# A minibinder against GTP pyrophosphokinase

The surface of GTP pyrophosphokinase covered by this binder was mostly helical, mixing nonpolar side chains with a few charged ones, and was bordered by a loop. Nothing here was tested at the bench: both the structures and the effects on binding were computed.

Target sequence, possibly a single domain of the enzyme: MTLQEQLIRATGIAAEAHTGQFDKNGQPYLGHVVRVMSAGHTLKEKIAGVLHDVVEDSAWTFEALTNEGFSPEIVEAVKALTHDESETYGEYLVRLAKNPLAVRVKLNDLTDNMDIRRLKELDDKAVARIRRYLNAYKFLTESPTLQTE

Starting binder, 69 residues: PPLLSEEDVQKIADKIIEIARRKGHPNPGAGKQLLLFLVLVIRVLRSNDDDDDADDDDDDDAYAARRRQ

Predicted starting complex, target first:
Amino acid sequence: MTLQEQLIRATGIAAEAHTGQFDKNGQPYLGHVVRVMSAGHTLKEKIAGVLHDVVEDSAWTFEALTNEGFSPEIVEAVKALTHDESETYGEYLVRLAKNPLAVRVKLNDLTDNMDIRRLKELDDKAVARIRRYLNAYKFLTESPTLQTE
Amino acid sequence: PPLLSEEDVQKIADKIIEIARRKGHPNPGAGKQLLLFLVLVIRVLRSNDDDDDADDDDDDDAYAARRRQ
């Protein structure tokens, strides 16, 4: 599959997987998905961006993505972006930081999650989440992996 | 230069429309979500302008602040 064909396939998969899901503010989760895709500067970033939560938030598996014909680079980026329940958040970020494509997509994901204009309220829980996202963002922007691209 | 041809953008639109018809028949709310997703995806893929075309009234101020750097 070409990168163009992979993006076509990925948007269909994300549409199927995320329809009926909502974010913490009660808005359709597909809004977050399209914004993360939009922030990607390359086809690879858009493909991994639109797929970034498909395994985490649906019945899709990494093997199923491979069987659909997604390239190994895309599948490995989605693996890096998917938080495993066996990991702390810090362990997850250390693992993710080793994948240059995943770092770029995660920065876009964090940027969307930190957009306070979409919050209903900036309460203590929201402040704690924003602090965590900002710390993750700083950790990843300081990562040597981002410098090698 | 656009990352996708107009033909490829149309293929994406057709895929989302197909899903919207299938899921929207039993659940009109799902159909509406998918049609909104369609509009947003197509706008993004036809434009390299990743600011200010959104429906948010406040994004001009945030965008202007970033550009002053």

The binder's first helix lay along target I8, T11, G12 and E16. Its second helix ran from the target loop around G20 and P28 across V34 and M37, while its N-terminal loop reached target L43 and K46. Each variant was made from, and compared with, the best design at that point, called the parent.

## The acidic tail and the first helix

With D56→E introduced, the predicted affinity of the binder for the target held steady. Position 56 sat in the binder's acidic tail and made no lasting contact with the target as either residue. A slightly longer side chain of the same charge had little to alter, and the parent was kept.

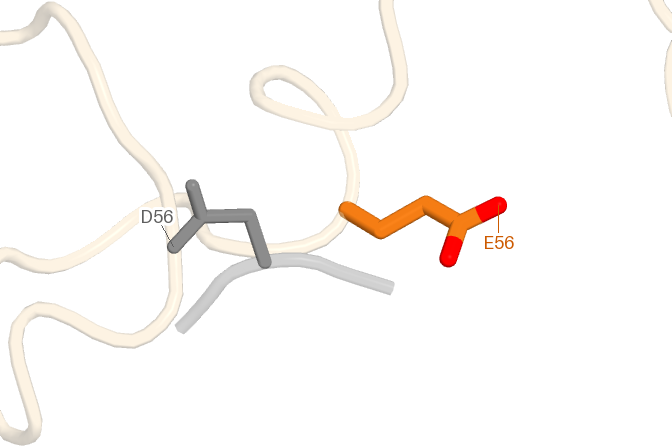
D56→E, with the old binder overlaid on the new pose and no target residue near enough to draw; close-ups show the old side chain in gray, the new one in orange and target residues in blue. The close-ups each come from a single predicted structure, whose polar contacts are dashed; only those that persist from model to model count as bonds in the text.

The I19→R/R22→K variant was predicted to bind less avidly than the parent and was dropped. In the parent's first helix, I19 rested against target G12 and R22 formed a salt bridge with target E16. The variant could not be placed reliably, so its contacts were unknown. Arginine may have suited the flat glycine site poorly, or lysine may have bridged less well.

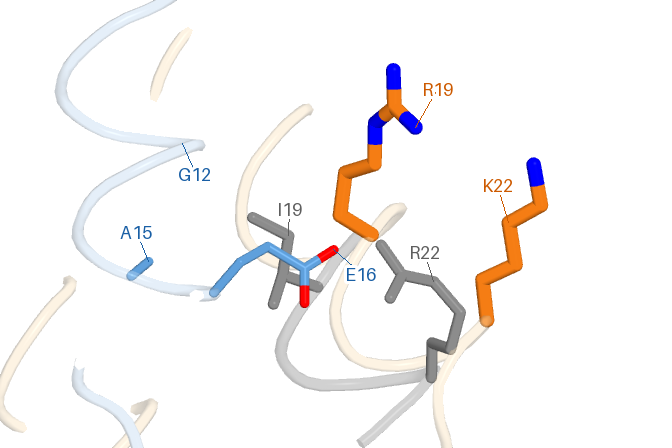
I19→R/R22→K, overlaid on the parent's pose, beside target G12, A15 and E16.

Following I12→L, the target was expected to be bound better, and this variant became the parent. Leucine touched target I8 and T11, just as isoleucine had. Around it, binder I16, F37 and V41 all gained contact with target T11, while binder K11 left target I8. Moving the side chain's branch point away from the backbone probably let both helices settle more closely around T11.

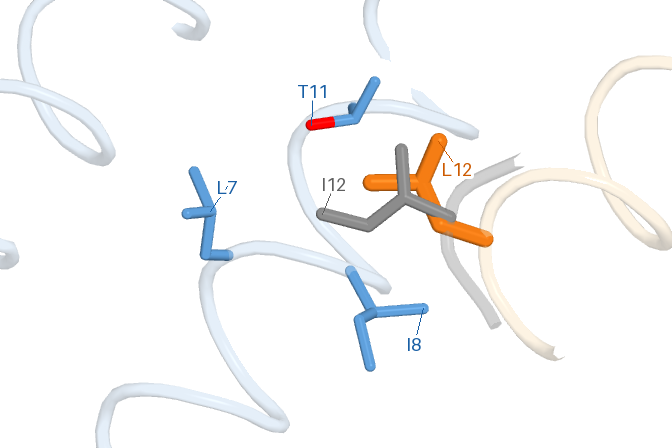
I12→L beside target L7, I8 and T11.

Grafting I19→V onto the parent loosened its modelled grip, and the change was discarded. Valine met target A15 and E16 instead of G12, the pose shifted, and binder F37 and V41 lost target T11. Glycine has no side chain to offer a partner, so the extra carbon of isoleucine may have been needed to reach it.

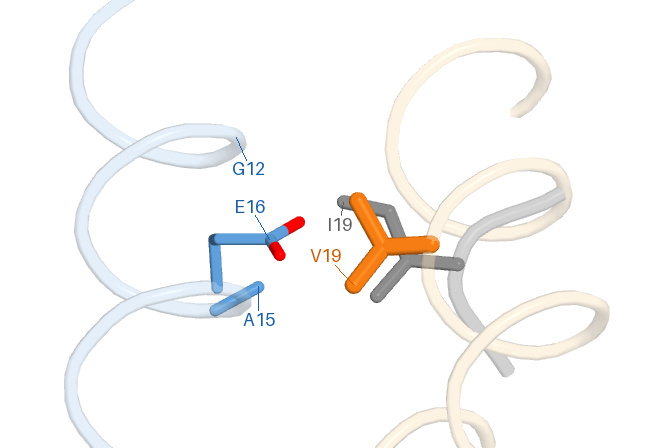
I19→V beside target G12, A15 and E16.

The predicted affinity of the I19→V/N48→I variant also came out behind the parent's. Valine again traded target G12 for A15 and E16. Position 48, in the second helix, formed no persistent contact as asparagine or isoleucine, and the added nonpolar side chain did not rescue the valine. Neither change was kept.

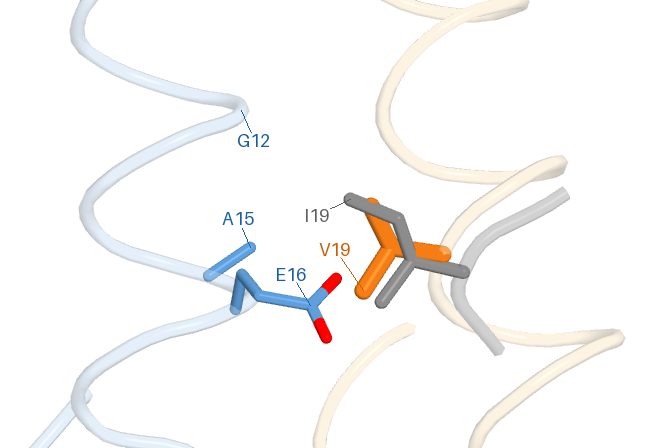
I19→V, from the double variant, beside target G12, A15 and E16.

## Around target E16 and the neighbouring loop

As for R22→V/Q33→F, it was predicted to bind far worse and was set aside. Binder R22 had paired with target E16, while Q33, in the second helix, had hydrogen-bonded to the backbone of target G20 and leaned on P28. No dependable pose emerged. Neither new side chain could have made the polar interaction it replaced, though the two effects could not be separated.

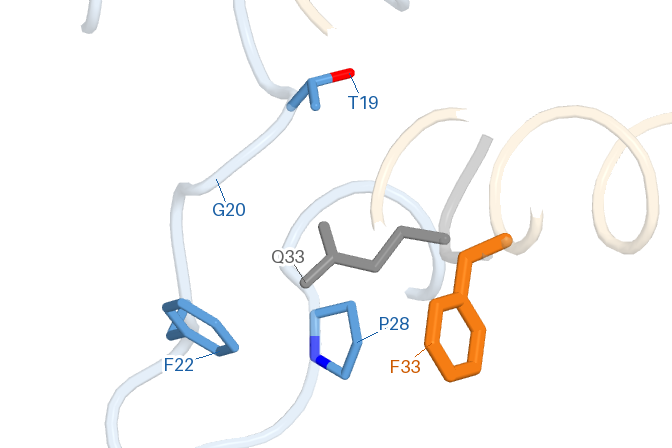
Q33→F, overlaid on the parent's pose, beside target T19, G20, F22 and P28.

With P1→S/Q33→E introduced, predicted affinity rose, and both changes were carried forward. Glutamate kept the hydrogen bond to the target G20 backbone and the contact with P28, and added target T19 and L30. Its carboxylate is a good acceptor for a backbone NH. Binder position 1 stayed clear of the target before and after, making position 33 the likelier source of the gain, although neither change was tried alone.

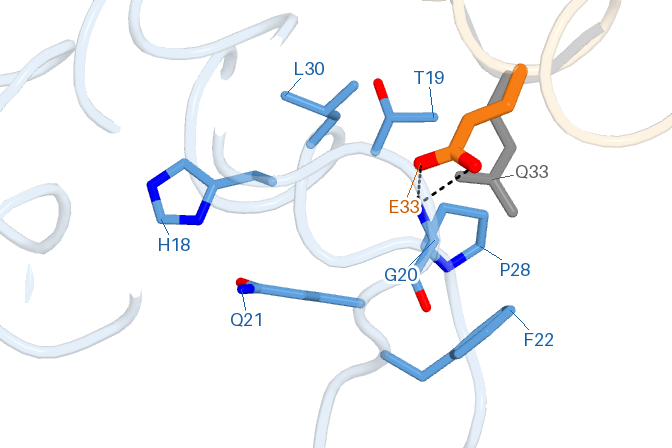
Q33→E in the target loop, among T19, G20, P28 and L30.

The R22→Y/E33→I variant was expected to bind far less avidly and was dropped. Tyrosine gave up the salt bridge to target E16 and found no other partner. Isoleucine touched target P28, L30 and G31 but lost T19 and the G20 hydrogen bond. The pose shifted, detaching binder L3 from target L43 and K46 and bringing binder D8 near the like-charged target E5. A new salt bridge from binder K15 to target E16 evidently did not compensate.

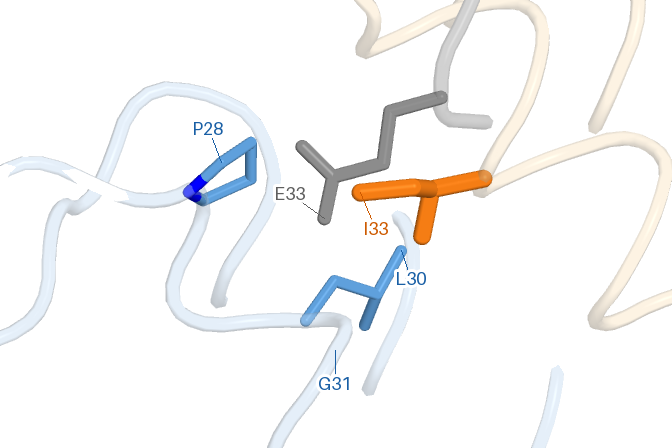
E33→I, with the old binder overlaid on the new pose, beside target P28, L30 and G31.

Following L4→F/E33→R, the target was predicted to be bound far worse, so the parent stayed. In the binder's N-terminal loop, L4 had touched only target Q4, whereas phenylalanine also reached L7, I8 and L43. Arginine at 33 retained just target P28, without the hydrogen bond. The binder moved, and its K15 and I16 came away from target G12 and T11. Either the bulky ring or the reversed charge could have been responsible.

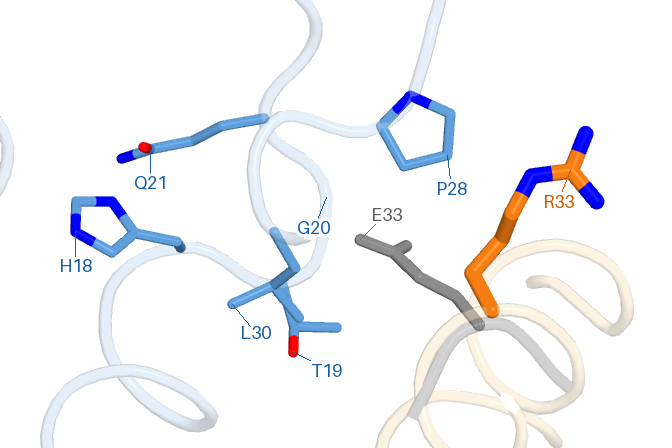
E33→R beside target T19, G20, P28 and L30.

Grafting E33→H/L40→W onto the parent greatly loosened its predicted grip, and neither was retained. Histidine lay against target F22 and P28, losing T19, L30 and the G20 hydrogen bond. Tryptophan, farther along the second helix, kept leucine's contact with target V34 and added R35. The pose shifted here too. Losing the loop anchor was a plausible cause, but the large indole may have contributed.

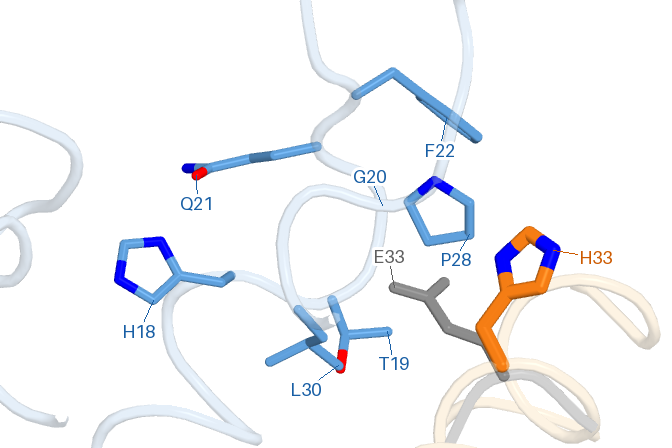
E33→H beside target T19, G20, F22, P28 and L30.

## The nonpolar face of the second helix

The computed affinity of the V41→W variant came out far behind the parent's, and it was discarded. Valine had sat against target T11 and M37. Tryptophan kept T11, lost M37 and extended to target A15, L30 and V34, the patch already used by binder F37. The pose shifted and binder E33 left target L30. The ring was probably too large for this site, despite touching more of the target.

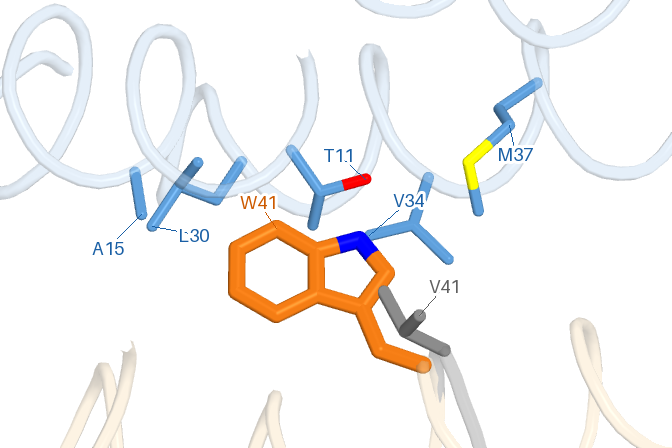
V41→W among target T11, A15, L30, V34 and M37.

The I19→K/V41→W variant was likewise predicted to bind far worse and was not kept. It replaced the side chains facing target G12 and target T11 and M37, and it yielded no trustworthy pose. Tryptophan had been costly by itself, so little could be learned about the lysine except that it offered no rescue.

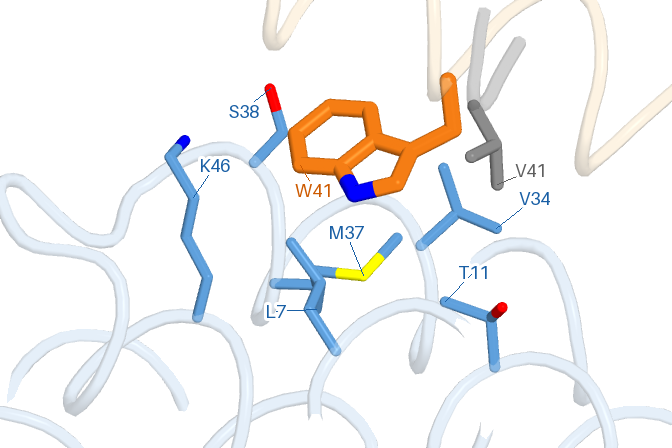
V41→W, from the double variant, near target L7, T11, V34, M37, S38 and K46.

With F37→I/N48→Q introduced, predicted affinity fell steeply, and the parent stood. Binder F37 had spanned target T11, A15, L30 and V34, whereas N48 only grazed target K46. The variant's position on the target was uncertain. A smaller, branched side chain would struggle to fill the ring's space, which made position 37 the main suspect, though it was not changed alone.

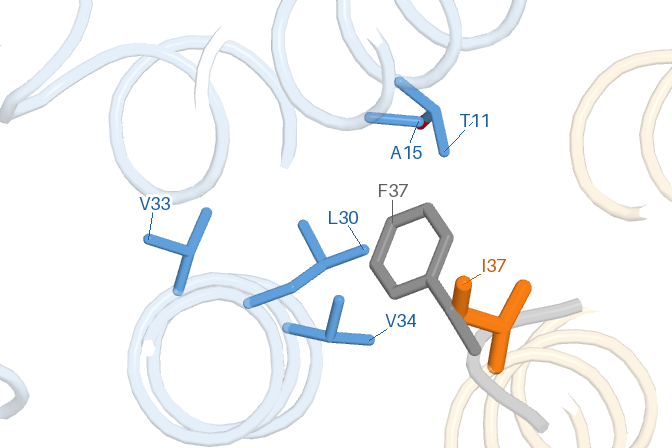
F37→I among target T11, A15, L30, V33 and V34.

## Charges along the first helix

The R22→H variant was expected to bind less avidly than the parent and was dropped. Histidine made no stable contact in place of arginine's salt bridge to target E16, and binder K23 lost its own bridge to that residue. Shorter and mostly uncharged at neutral pH, histidine probably lacked both the reach and the charge for this site.

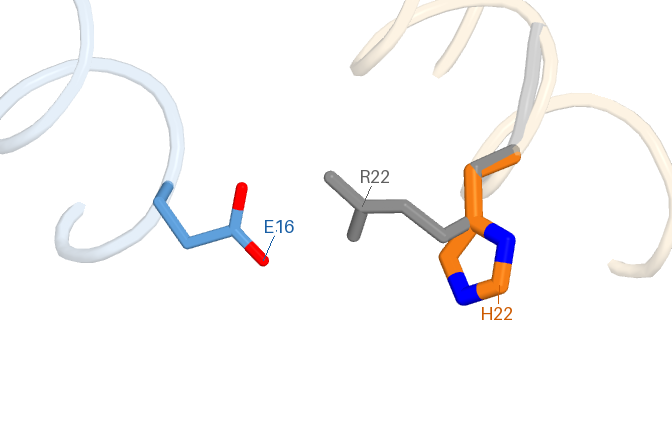
R22→H near target E16.

Following D8→E/K15→E, the target was predicted to be bound better, and this variant became the parent. The longer glutamate at 8 kept target I8 and also reached target Q4. Binder K15 had lain close to the positively charged target R9; glutamate removed that like-charge pairing while still covering target G12. Binder I19 also gained target E16. Relief of repulsion and added reach were both plausible reasons, and no variant separated them.

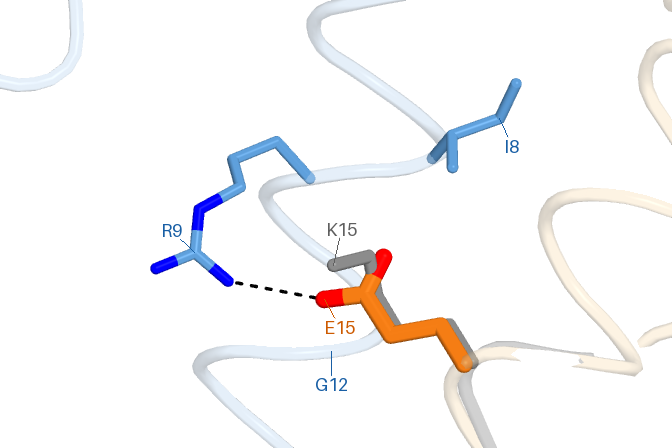
K15→E beside target I8, R9 and G12.

## The margins of the interface

Grafting L40→Q onto the parent left its modelled grip about unchanged, and leucine was retained. Both side chains touched target V34 alone. Tolerance of a polar residue of similar length suggested that this position was partly exposed to solvent.

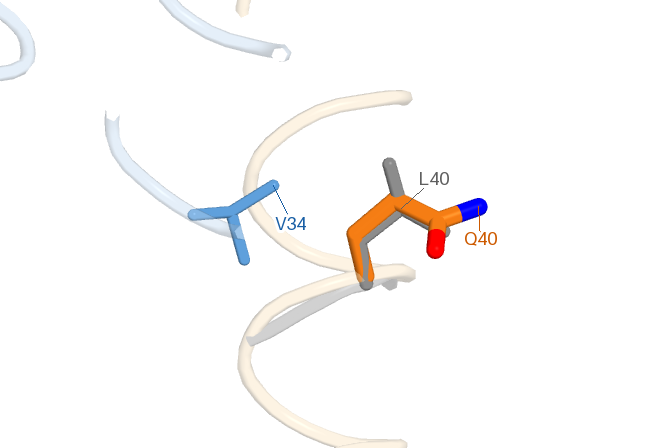
L40→Q beside target V34.

The predicted affinity of the L4→F variant came out far behind the parent's, and the change was discarded. Phenylalanine again added target L7, I8 and L43 to leucine's contact with Q4. However, binder L3 lost target L43 and K46, and binder E8 lost target Q4. The ring seemed to displace its neighbours, and new contacts from binder K23, V44 and L45 did not offset that. It could therefore have accounted for much of the earlier L4→F/E33→R result.

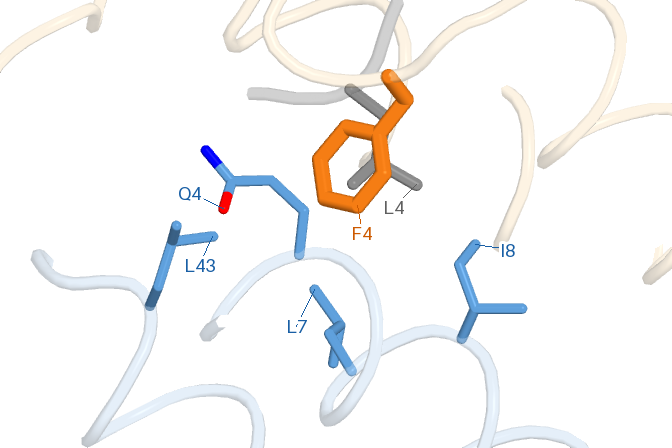
L4→F among target Q4, L7, I8 and L43.

As for L38→A, it was predicted to bind worse and was left out. Neither residue at this second-helix position engaged the target, so direct contacts did not explain the result. Binder V41 lost target T11 while binder L45 gained target L7, hinting that leucine had supported the arrangement of the binder's own helices.

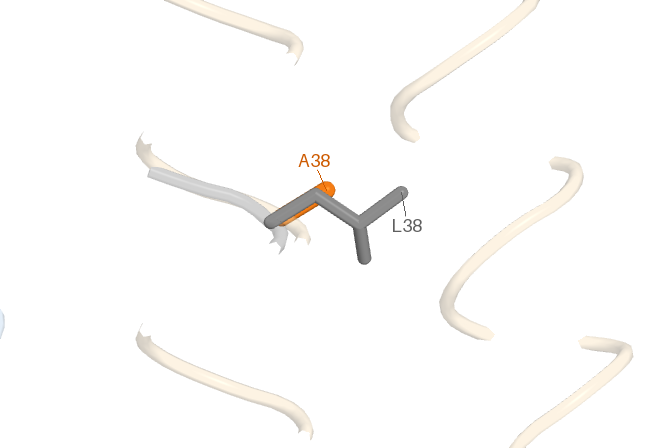
L38→A, with no target residue near enough to draw.

With E33→M introduced, predicted affinity fell, and glutamate was kept. Methionine touched only target P28, giving up T19, L30 and the hydrogen bond to the G20 backbone. As a lone change to a residue of comparable length, it suggested that the polar tip was what held this side chain in the loop.

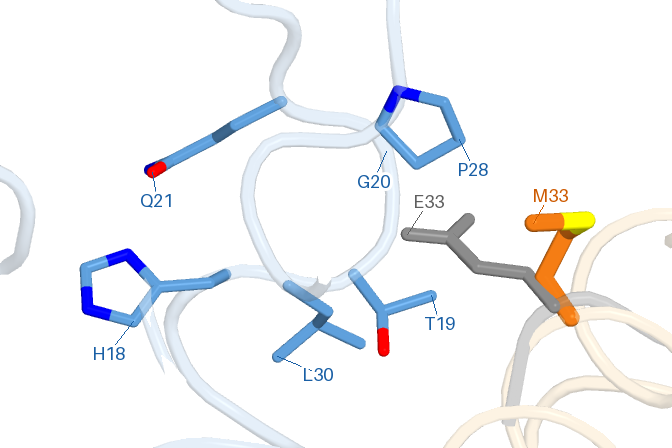
E33→M beside target T19, G20, P28 and L30.

## What the target surface favors

The best design overall carried P1→S/D8→E/I12→L/K15→E/Q33→E. It was predicted to bind far better than the start, with a confidently modelled interface.

Final binder: SPLLSEEEVQKLADEIIEIARRKGHPNPGAGKELLLFLVLVIRVLRSNDDDDDADDDDDDDAYAARRRQ

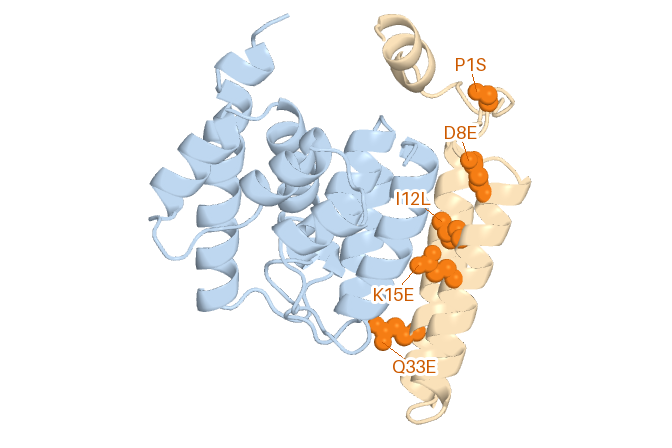
The whole final complex, with the target in pale blue, the binder in pale orange and side chains that differ from the start as orange spheres.

The predictions favored a closely fitted nonpolar centre around target T11. On the binder, that meant leucine at 12, isoleucine at 19 against target G12, and a small residue such as valine at 41. Phenylalanine at 37 covered target A15, L30 and V34, though the evidence for it came from a paired change. Binder L38 appeared to help without touching the target.

Around that centre, the predictions favored specific polar partners: arginine at binder 22 for target E16, and a hydrogen-bonding side chain at 33 for the target G20 backbone, with glutamate in the best design. Glutamates at binder 8 and 15 were favored as a pair, the latter avoiding a positive charge beside target R9. Binder 40 tolerated glutamine, and 56 tolerated glutamate.

The changes to avoid, on these predictions, were large rings at binder 4 or 41, shortening 19 or 38, and giving up the polar interactions at 22 or 33. A side chain that touched more of the target brought no predicted benefit when its neighbours lost their hold.